Target, phage portal protein: MSAAACILYSDVPERLLISSIRHRDGVTEADLIAFDECPFSGEITETEHGMQIAFPWPRNRTMRHAIGDWLTHHGINFTVVM

Starting antibody Fv, with each chain numbered sequentially: VH: QVQLVQSGAEVKKPGSSVKVSCKASGGTLSILGISWVRQAPGQGLEWMGWIVPLYGAENYAQKFQGRVIITADESSNTAYMELNSLKSEDTAVYYCAKDHYLYSITHSYILRLVTHIWGQGTMVTVSS VL: DIVLTQTPLSLPVSLGDQASISCRSSQSLVGSDGSNSLHWYLQKPGQSPKLLIYKASNRFSGVPDRFSGSGSGTDFTLKISRVEAEDLGVYFCSQTFNSDSTTFGAGTKLELK

Folding the sequences together gives this model.
């Protein structure tokens, strides 16, 4: 069971959305988004509260800091979901 | 915003090597995808290879395999491209460029999506 | 390697003209997600290339809407609805179908008549 850092799509600054690239995984059909200079892709899901994006929240500290620092640098509030 | 600033022009003799630097500013090199692309005078573009330091990912175009080495020095935030056994046909402008990439840790793959920020280029002239 | 063939190699225009540039791939560029890994760049004289269109039809951030891309599979087109002086230069198509290799078309020089 993998932890995720979850954000609201509406909380993403427009400049990041404009330069992002969407990619649908050909096998799982997951709706992925690659933000420029982001170490991981996020997965977009529809919820009753609008679109959300989930990033991996890995156990490896270096990788966790890479995604955490990216989110913090851009001022994006996130919730870790276990 | 990431900017890429390359080292200055070089004149080299055949058989020697060249090492071009590419310093990143406004971002952390280790999480960037960096491609190297060259352009001979009046010619088109040739992709040479790329690196993503965080993942230890690197790959080289078949034409340059064995002659090109792409590296990163995270302490100086600088990527390098070294081309060995230079010939006159290696005379070109050499670019470093930042790739937009997708990394899926869940599915264990990385995709180069597109190259969108380019350094200013470094002219390398190989002549006797 | 995937070969990209651009036509024409030189395209003389007057300002305000429509322009159309073709890129043909030696194999299909449609990925498993249904998208095409074909991109368009402009290189102005003395400058580095700049991205215009990615995945066949998506305008990159800040690119004017007079630029449009179309096509799928092996045949792709870049169109400029009204050529402006800043649009002059060499246009390249590029593919990233296999992420471990990239090839470029030979270029199309958009120049004044």
């Amino acid at each position: 069971m993998s932890a995720a850092a979850c954000i609201l799509y509406s909380d993403v600054p427009e400049r990041l959305l404009i330069s992002s690239i969407r990619h649908r995984d050909g096998v799982t059909e997951a709706d992925l988004i690659a933000f420029d200079e982001c170490p991981f892709s996020g997965e977009i899901t529809e919820t009753e509260h609008g679109m959300q994006i989930a990033f991996p929240w890995p156990r490896n500290r270096t990788m966790r800091h890479a995604i955490g620092d990216w989110l913090t640098h851009h001022g994006i509030n996130f919730t870790v979901v276990m | 915003q990431v900017q890429l600033v390359q080292s200055g022009a070089e004149v080299k003799k055949p058989g020697s090597s060249v090492k071009v630097s590419c310093k990143a500013s406004g971002g952390t090199l280790s999480i960037l995808g960096i491609s190297w692309v060259r352009q001979a005078p009046g010619q088109g573009l040739e992709w040479m290879g790329w690196i993503v330091p965080l993942y230890g990912a690197e790959n080289y175009a078949q034409k340059f395999q064995g002659r090109v080495i792409i590296t990163a020095d995270e302490s100086s935030n600088t990527a390098y491209m070294e081309l060995n056994s230079l010939k006159s046909e290696d005379t070109a402008v050499y670019y470093c460029a930042k790739d937009h990439y997708l990394y899926s840790i869940t599915h264990s793959y990385i995709l180069r999506l597109v190259t969108h920020i380019w350094g200013q280029g470094t002219m390398v002239t190989v002549s006797s | 390697d995937i070969v990209l063939t651009q036509t024409p190699l030189s395209l003389p225009v007057s300002l305000g003209d429509q322009a159309s540039i073709s890129c043909r791939s030696s194999q299909s560029l449609v990925g498993s997600d249904g998208s095409n890994s074909l991109h368009w760049y402009l290189q102005k004289p003395g400058q580095s290339p700049k991205l215009l269109i990615y995945k066949a039809s998506n305008r990159f951030s800040g690119v004017p809407d007079r630029f449009s891309g179309s096509g799928s599979g092996t045949d792709f087109t870049l169109k400029i609805s009204r050529v402006e002086a800043e649009d002059l230069g060499v246009y390249f198509c590029s593919q990233t179908f296999n992420s471990d290799s990239t090839t470029f078309g030979a270029g199309t020089k958009l120049e004044l008549k």

All structures and binding effects here are computed estimates that await experimental confirmation.

## Candidate 1

Heavy-chain L102Y/L111Q with light-chain Y54F yielded a binder predicted to grip the target far less firmly than the starting design. In CDR-H3, L102 had packed against target H23, L32, A34 and S41, and L111 against H23, while framework Y54 had touched target I21. The variant could not be placed reliably, leaving the cause unresolved.

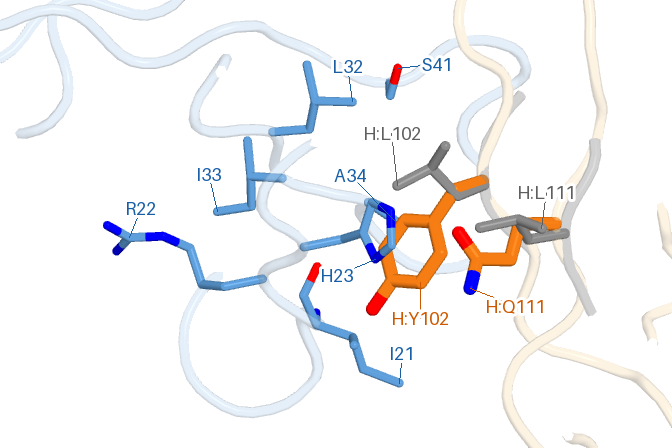
Heavy-chain L102Y/L111Q laid onto the earlier pose near target H23, L32 and A34, with old side chains gray, new ones orange and target residues blue. Each close-up shows one of several predicted models, with close polar atoms joined by dashes; the text follows the consensus of the predictions, so the two can differ.

## Candidate 2

The predicted effect of heavy-chain I31T on binding was strongly positive. In CDR-H1, isoleucine had only grazed target E37, whereas threonine packed against P39 and M63. Heavy-chain T28, S30 and L54 gained contacts with target A66, M63 and P58, respectively. The smaller side chain probably let the loop settle against the target's M63–A66 helix, outweighing lost contacts with S41, I21 and the R22 backbone. This candidate became the incumbent.

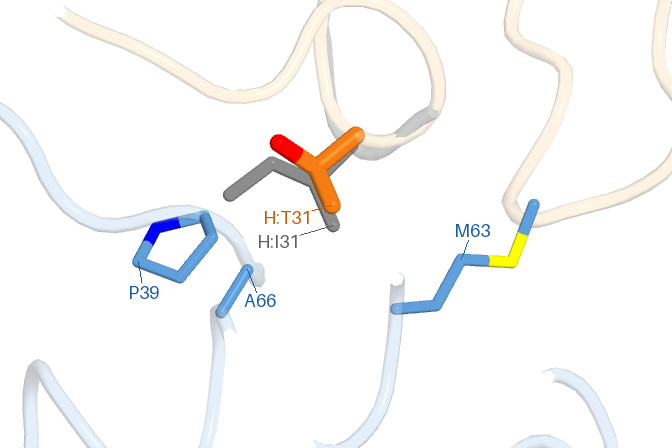
Heavy-chain I31T near target P39, M63 and A66, with the old binder laid onto the new pose.

## Candidate 3

The sequence containing heavy-chain L102I was predicted to bind much more loosely than the incumbent. Leucine had rested on the target's strand residues H23, L32, I33 and A34, and no dependable pose emerged with isoleucine. The two are equally large and hydrophobic, so branching closer to the backbone may have spoiled the fit.

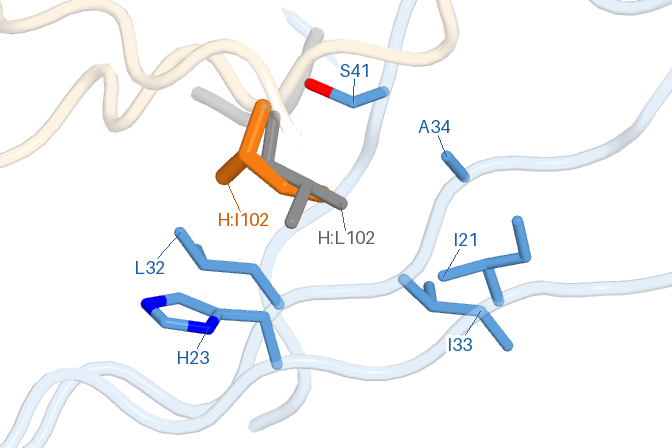
Heavy-chain L102I beside target H23, L32, I33 and A34.

## Candidate 4

Predicted affinity for the variant with heavy-chain S104G/L113M and light-chain K55R fell sharply. S104 had packed against target L32 and hydrogen-bonded to E43, L113 had covered I21, and K55 in CDR-L2 had brushed R22 and H23. Glycine lacks serine's hydroxyl and could have loosened CDR-H3, but the pose was too uncertain to separate the mutations.

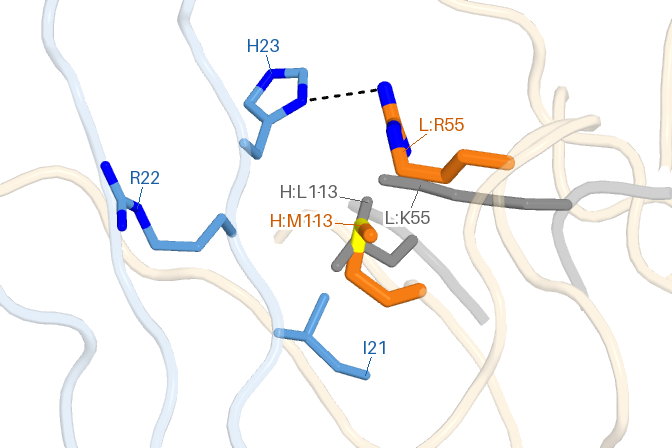
Light-chain K55R and heavy-chain L113M near target I21, R22 and H23.

## Candidate 5

With heavy-chain T28L/S104L/L111I, the binder was expected to bind far less strongly. These positions had contacted target A66, L32 and E43, and H23, respectively, and the new contacts could not be established. Leucine at 104 could not offer target E43 a side-chain hydrogen bond, one possible contribution.

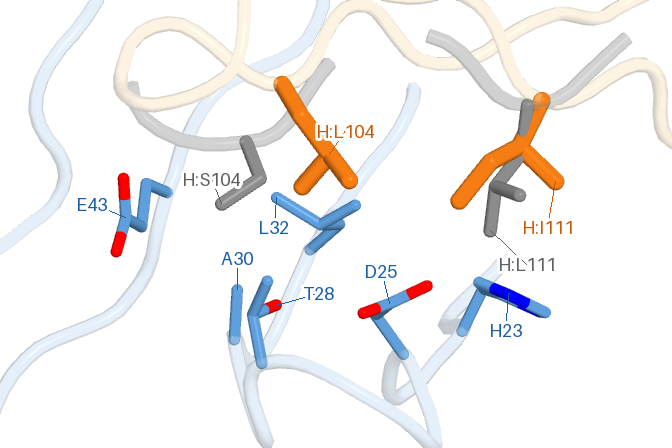
Heavy-chain S104L/L111I near target H23, L32 and E43.

## Candidate 6

For heavy-chain L102I/Y103M/I105P, the prediction was much looser binding. I102 kept target H23 and L32 but traded I33 and A34 for S41. M103 lost tyrosine's packing on target P56 and its backbone hydrogen bond to S41. P105 gave up packing on target E43, A54, F55 and P56, along with a backbone hydrogen bond to E43.

The pose shifted, and the heavy-chain contacts gained with I31T disappeared at positions 28, 30 and 54. Proline's constrained backbone, which lacks an amide hydrogen, may have contributed.

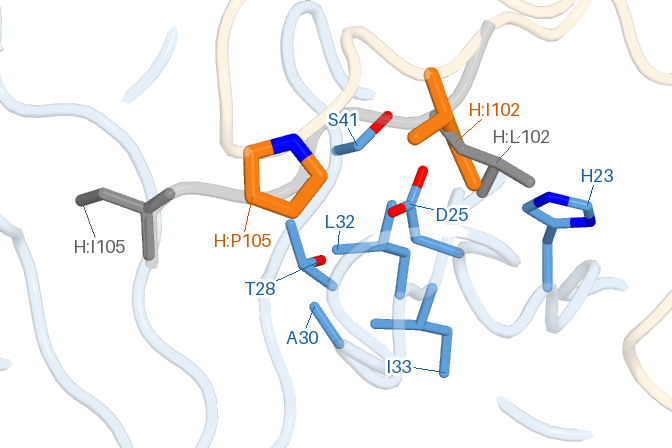
Heavy-chain L102I/I105P near target H23, T28, A30 and L32.

## Candidate 7

Heavy-chain H100F/L113F with light-chain S32T yielded a binder predicted to grip more firmly than the incumbent. Both phenylalanines retained packing on target I21, and F100 also reached D36. In CDR-L1, T32 kept serine's hydrogen bond to the target G26 backbone and added packing on V27.

Light-chain K55 regained its hydrogen bond to the target R22 backbone, while heavy-chain L111 left target H23. Broad nonpolar rings and threonine's extra methyl plausibly covered I21 and V27 better, though no mutation was tested alone. All three were carried forward in the new incumbent.

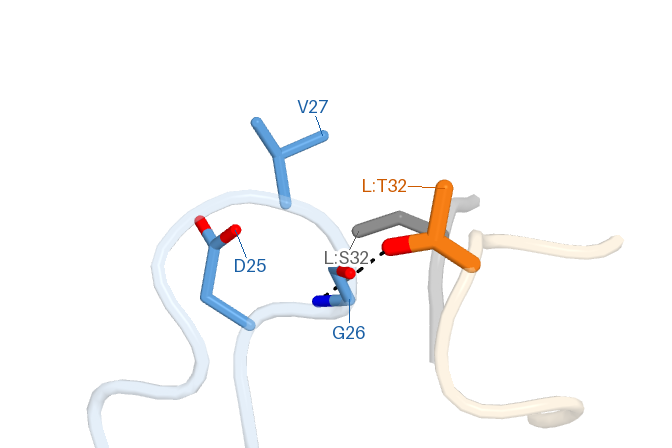
Light-chain S32T beside target D25, G26 and V27.

## Candidate 8

The computed effect of heavy-chain S30W/Y103I/F113Y on binding was strongly negative. W30 still packed on target M63, I103 preserved the S41 and P56 contacts, and Y113 added H23 to I21. However, heavy-chain T28 moved from target A66 to M63, and heavy-chain framework E74 lost its hydrogen bond and packing with target T62. Bulky tryptophan may have disturbed the fit along this helix.

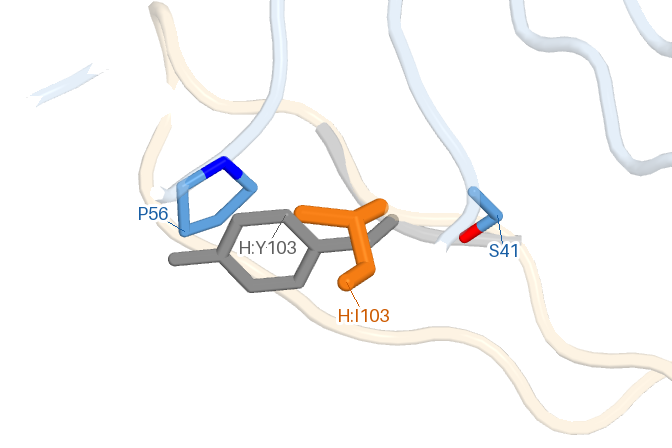
Heavy-chain Y103I beside target S41 and P56.

## Candidate 9

The sequence containing heavy-chain Y103H was predicted to bind far more loosely. Tyrosine had packed on target P56 while its backbone hydrogen-bonded to S41. Histidine gave no trustworthy pose, and its smaller, more polar ring may have been a poorer partner for the proline.

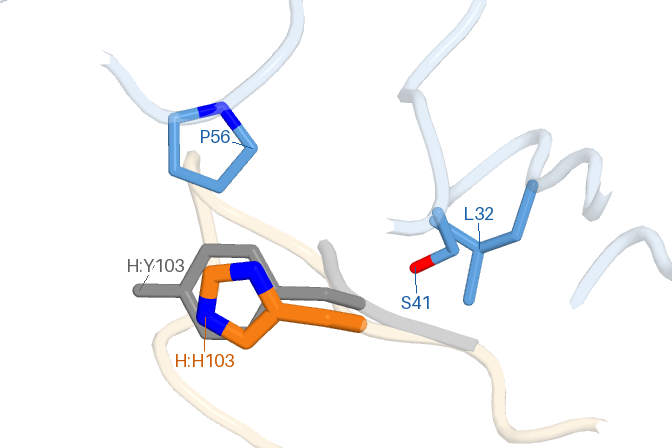
Heavy-chain Y103H near target L32, S41 and P56.

## Candidate 10

Predicted affinity for the heavy-chain Y55F/H107S/F113V variant dropped steeply. In CDR-H2, F55 stayed on target P56 but, lacking the hydroxyl, lost the hydrogen bond to the S41 backbone. S107 scarcely reached target T28, where histidine had packed, and heavy-chain Y109 also lost its hold there. V113 still touched target I21. New packing on target E43 and H23 apparently did not compensate.

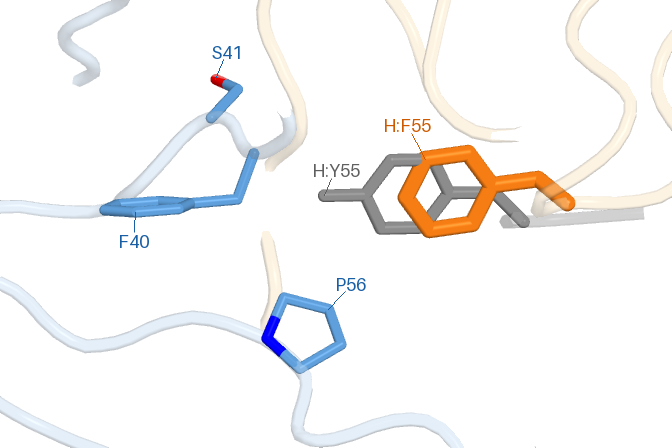
Heavy-chain Y55F near target F40, S41 and P56.

## Candidate 11

Given heavy-chain L102I/I105F/H107S, the binder was expected to bind much less strongly. I102 exchanged target I33 for S41, and S107 again made little contact with target T28. F105 kept only target P56, losing A4, A54, F55 and the backbone hydrogen bond to E43. Heavy-chain S104 also lost its bond to target E43, suggesting a poorly seated CDR-H3 despite new hydrogen bonds to D36 and R24.

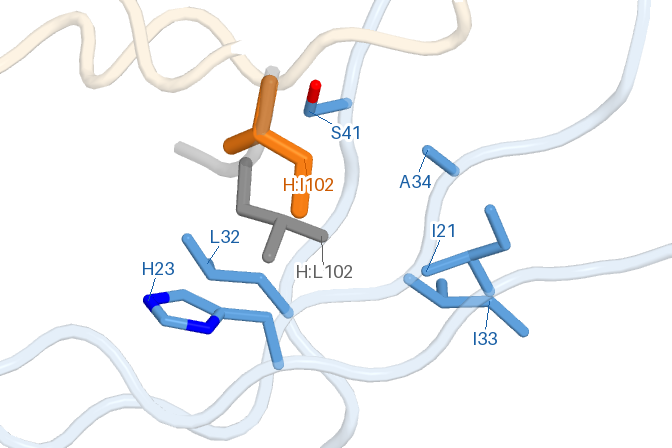
Heavy-chain L102I near target H23, L32, I33, A34 and S41.

## Candidate 12

As for heavy-chain L102I alone, now on the incumbent from candidate 7, the prediction was far looser binding. Isoleucine kept target H23 and L32 but lost I33 and A34. Heavy-chain T28, Y101 and T106 lost packing on target A66, S41 and E43, although contacts appeared at S20, R24 and D25. Together with candidate 3, this suggested that the site depended on leucine's shape as well as its hydrophobicity.

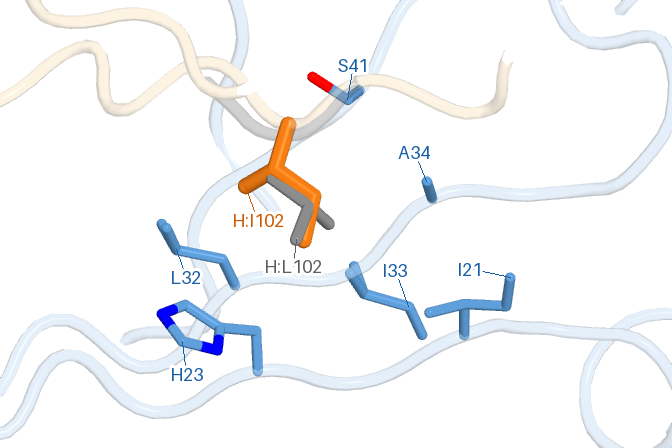
Heavy-chain L102I with target H23, L32, I33 and A34.

## Candidate 13

Heavy-chain T28L/Y101F/Y103F yielded a binder with a far weaker predicted grip than the incumbent's. L28 packed on target T62 instead of A66, and heavy-chain E74 lost its hydrogen bonds to target N60 and T62, perhaps through crowding. Both phenylalanines kept their backbone hydrogen bonds to target S41. F103 also stayed on P56, but F101 no longer packed against S41.

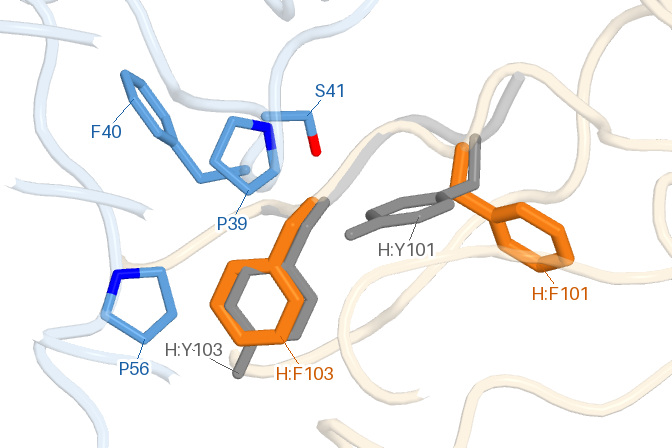
Heavy-chain Y101F/Y103F near target P39, F40, S41 and P56.

## Candidate 14

The modelled effect of heavy-chain Y55F/S104T/H116T on binding was markedly negative. F55 left target S41 and P56 for P39, F40 and M63. T104 lost serine's hydrogen bond to target E43 and only skimmed L32 and S41, while T116 lost histidine's faint contact with D36.

The binder shifted, gaining a salt bridge from heavy-chain K98 to target D36 but losing CDR-H1 packing on target M63 and A66. The missing hydrogen bonds may have helped hold the earlier orientation.

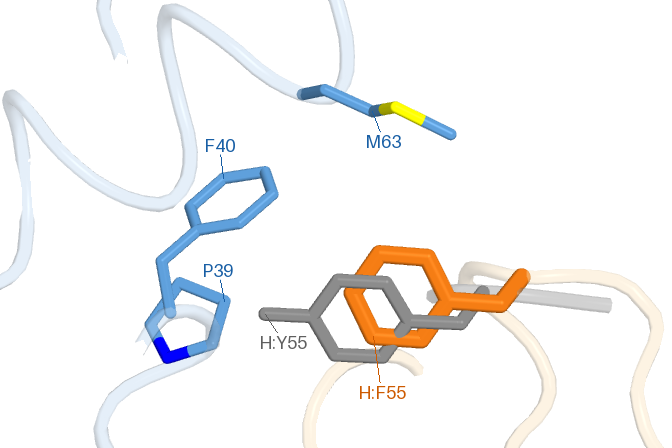
Heavy-chain Y55F near target P39, F40 and M63, with the old binder laid onto the new pose.

## Candidate 15

The sequence containing heavy-chain I105F was predicted to bind more loosely. Phenylalanine retained target A4, F55 and P56 and the backbone hydrogen bond to E43, but lost A54. Heavy-chain Y109 also stopped packing on target T28. The flat ring seemed to fit this hydrophobic patch less well than compact isoleucine.

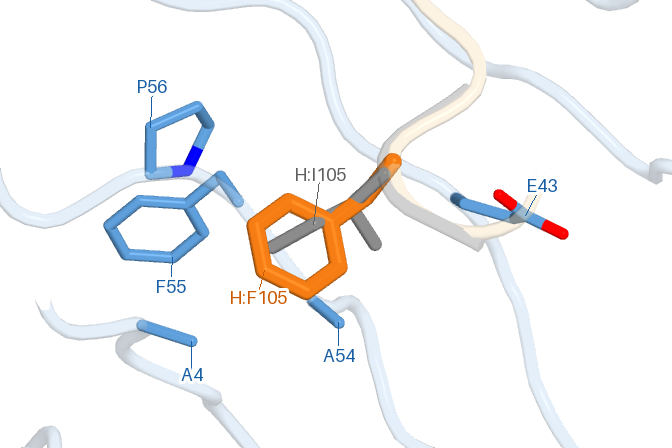
Heavy-chain I105F beside target A4, E43, A54, F55 and P56.

## Candidate 16

Predicted affinity for the heavy-chain T31M/L102K/Y103N variant went down substantially. The original residues had packed on target P39 and M63, the patch around L32, and P56, respectively. No reliable pose was found. Lysine and asparagine would have brought charge and polarity to largely nonpolar surfaces, and methionine would have restored bulk at position 31.

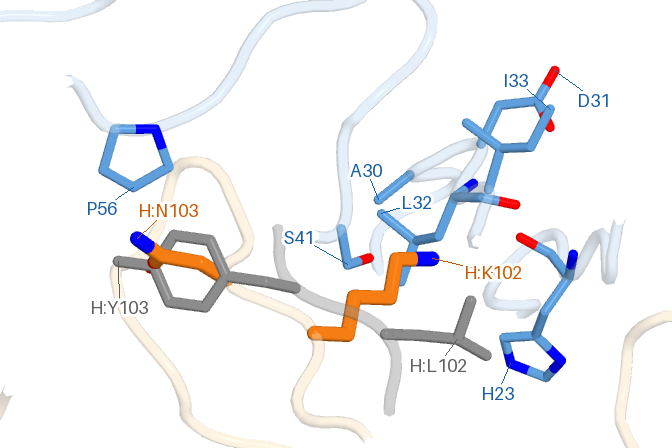
Heavy-chain L102K/Y103N laid onto the earlier pose near target H23, L32, S41 and P56.

## Candidate 17

With heavy-chain T28S, the binder was expected to bind less strongly. Threonine had packed on target A66, whereas serine only brushed T62 and A66, probably for want of the methyl group. Light-chain D33 also lost its hydrogen bond to target H23, a distant change that the local contacts did not explain.

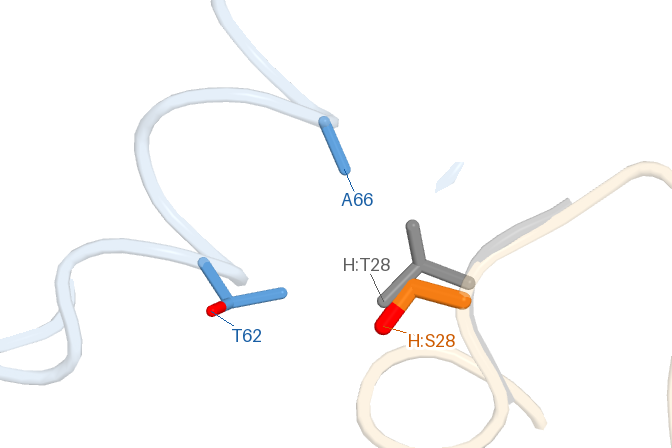
Heavy-chain T28S beside target T62 and A66.

## What the predictions favored

The best design was candidate 7, carrying heavy-chain I31T/H100F/L113F and light-chain S32T. It had a confidently modelled interface and was predicted to bind far better than the starting design.

Final sequence: VH: QVQLVQSGAEVKKPGSSVKVSCKASGGTLSTLGISWVRQAPGQGLEWMGWIVPLYGAENYAQKFQGRVIITADESSNTAYMELNSLKSEDTAVYYCAKDFYLYSITHSYILRFVTHIWGQGTMVTVSS VL: DIVLTQTPLSLPVSLGDQASISCRSSQSLVGTDGSNSLHWYLQKPGQSPKLLIYKASNRFSGVPDRFSGSGSGTDFTLKISRVEAEDLGVYFCSQTFNSDSTTFGAGTKLELK

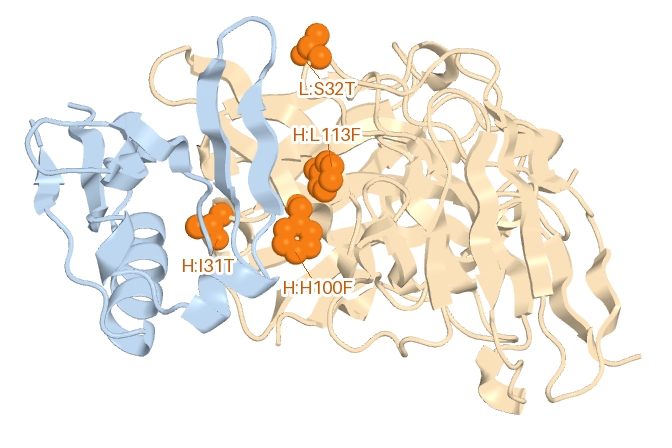
The final complex, with the target pale blue, the binder pale orange and side chains differing from the start shown as orange spheres.

The predictions favored compact side chains against target P39, M63 and A66. Threonine at heavy-chain 31 gave the largest gain, and threonine at 28 outperformed serine. In CDR-H3, they favored leucine at 102 against target H23 and L32–A34, tyrosine at 103 against P56, and isoleucine at 105 against A4 and A54–P56.

Phenylalanines at heavy-chain 100 and 113 over target I21, and threonine at light-chain 32 beside target G26 and V27, were favored as a group. The preferred pose also held hydrogen bonds from heavy-chain Y55 to target S41, S104 to target E43, and E74 to target N60 and T62, although their separate contributions were not isolated.

The clearest substitutions to avoid were heavy-chain L102I and Y103H, followed by I105F and T28S. Combinations that enlarged heavy-chain 28, 30 or 31, removed the hydroxyl at 55 or 104, or shortened H107 were also disfavored. Even chemically conservative mutations could cost predicted affinity when they changed a side chain's shape.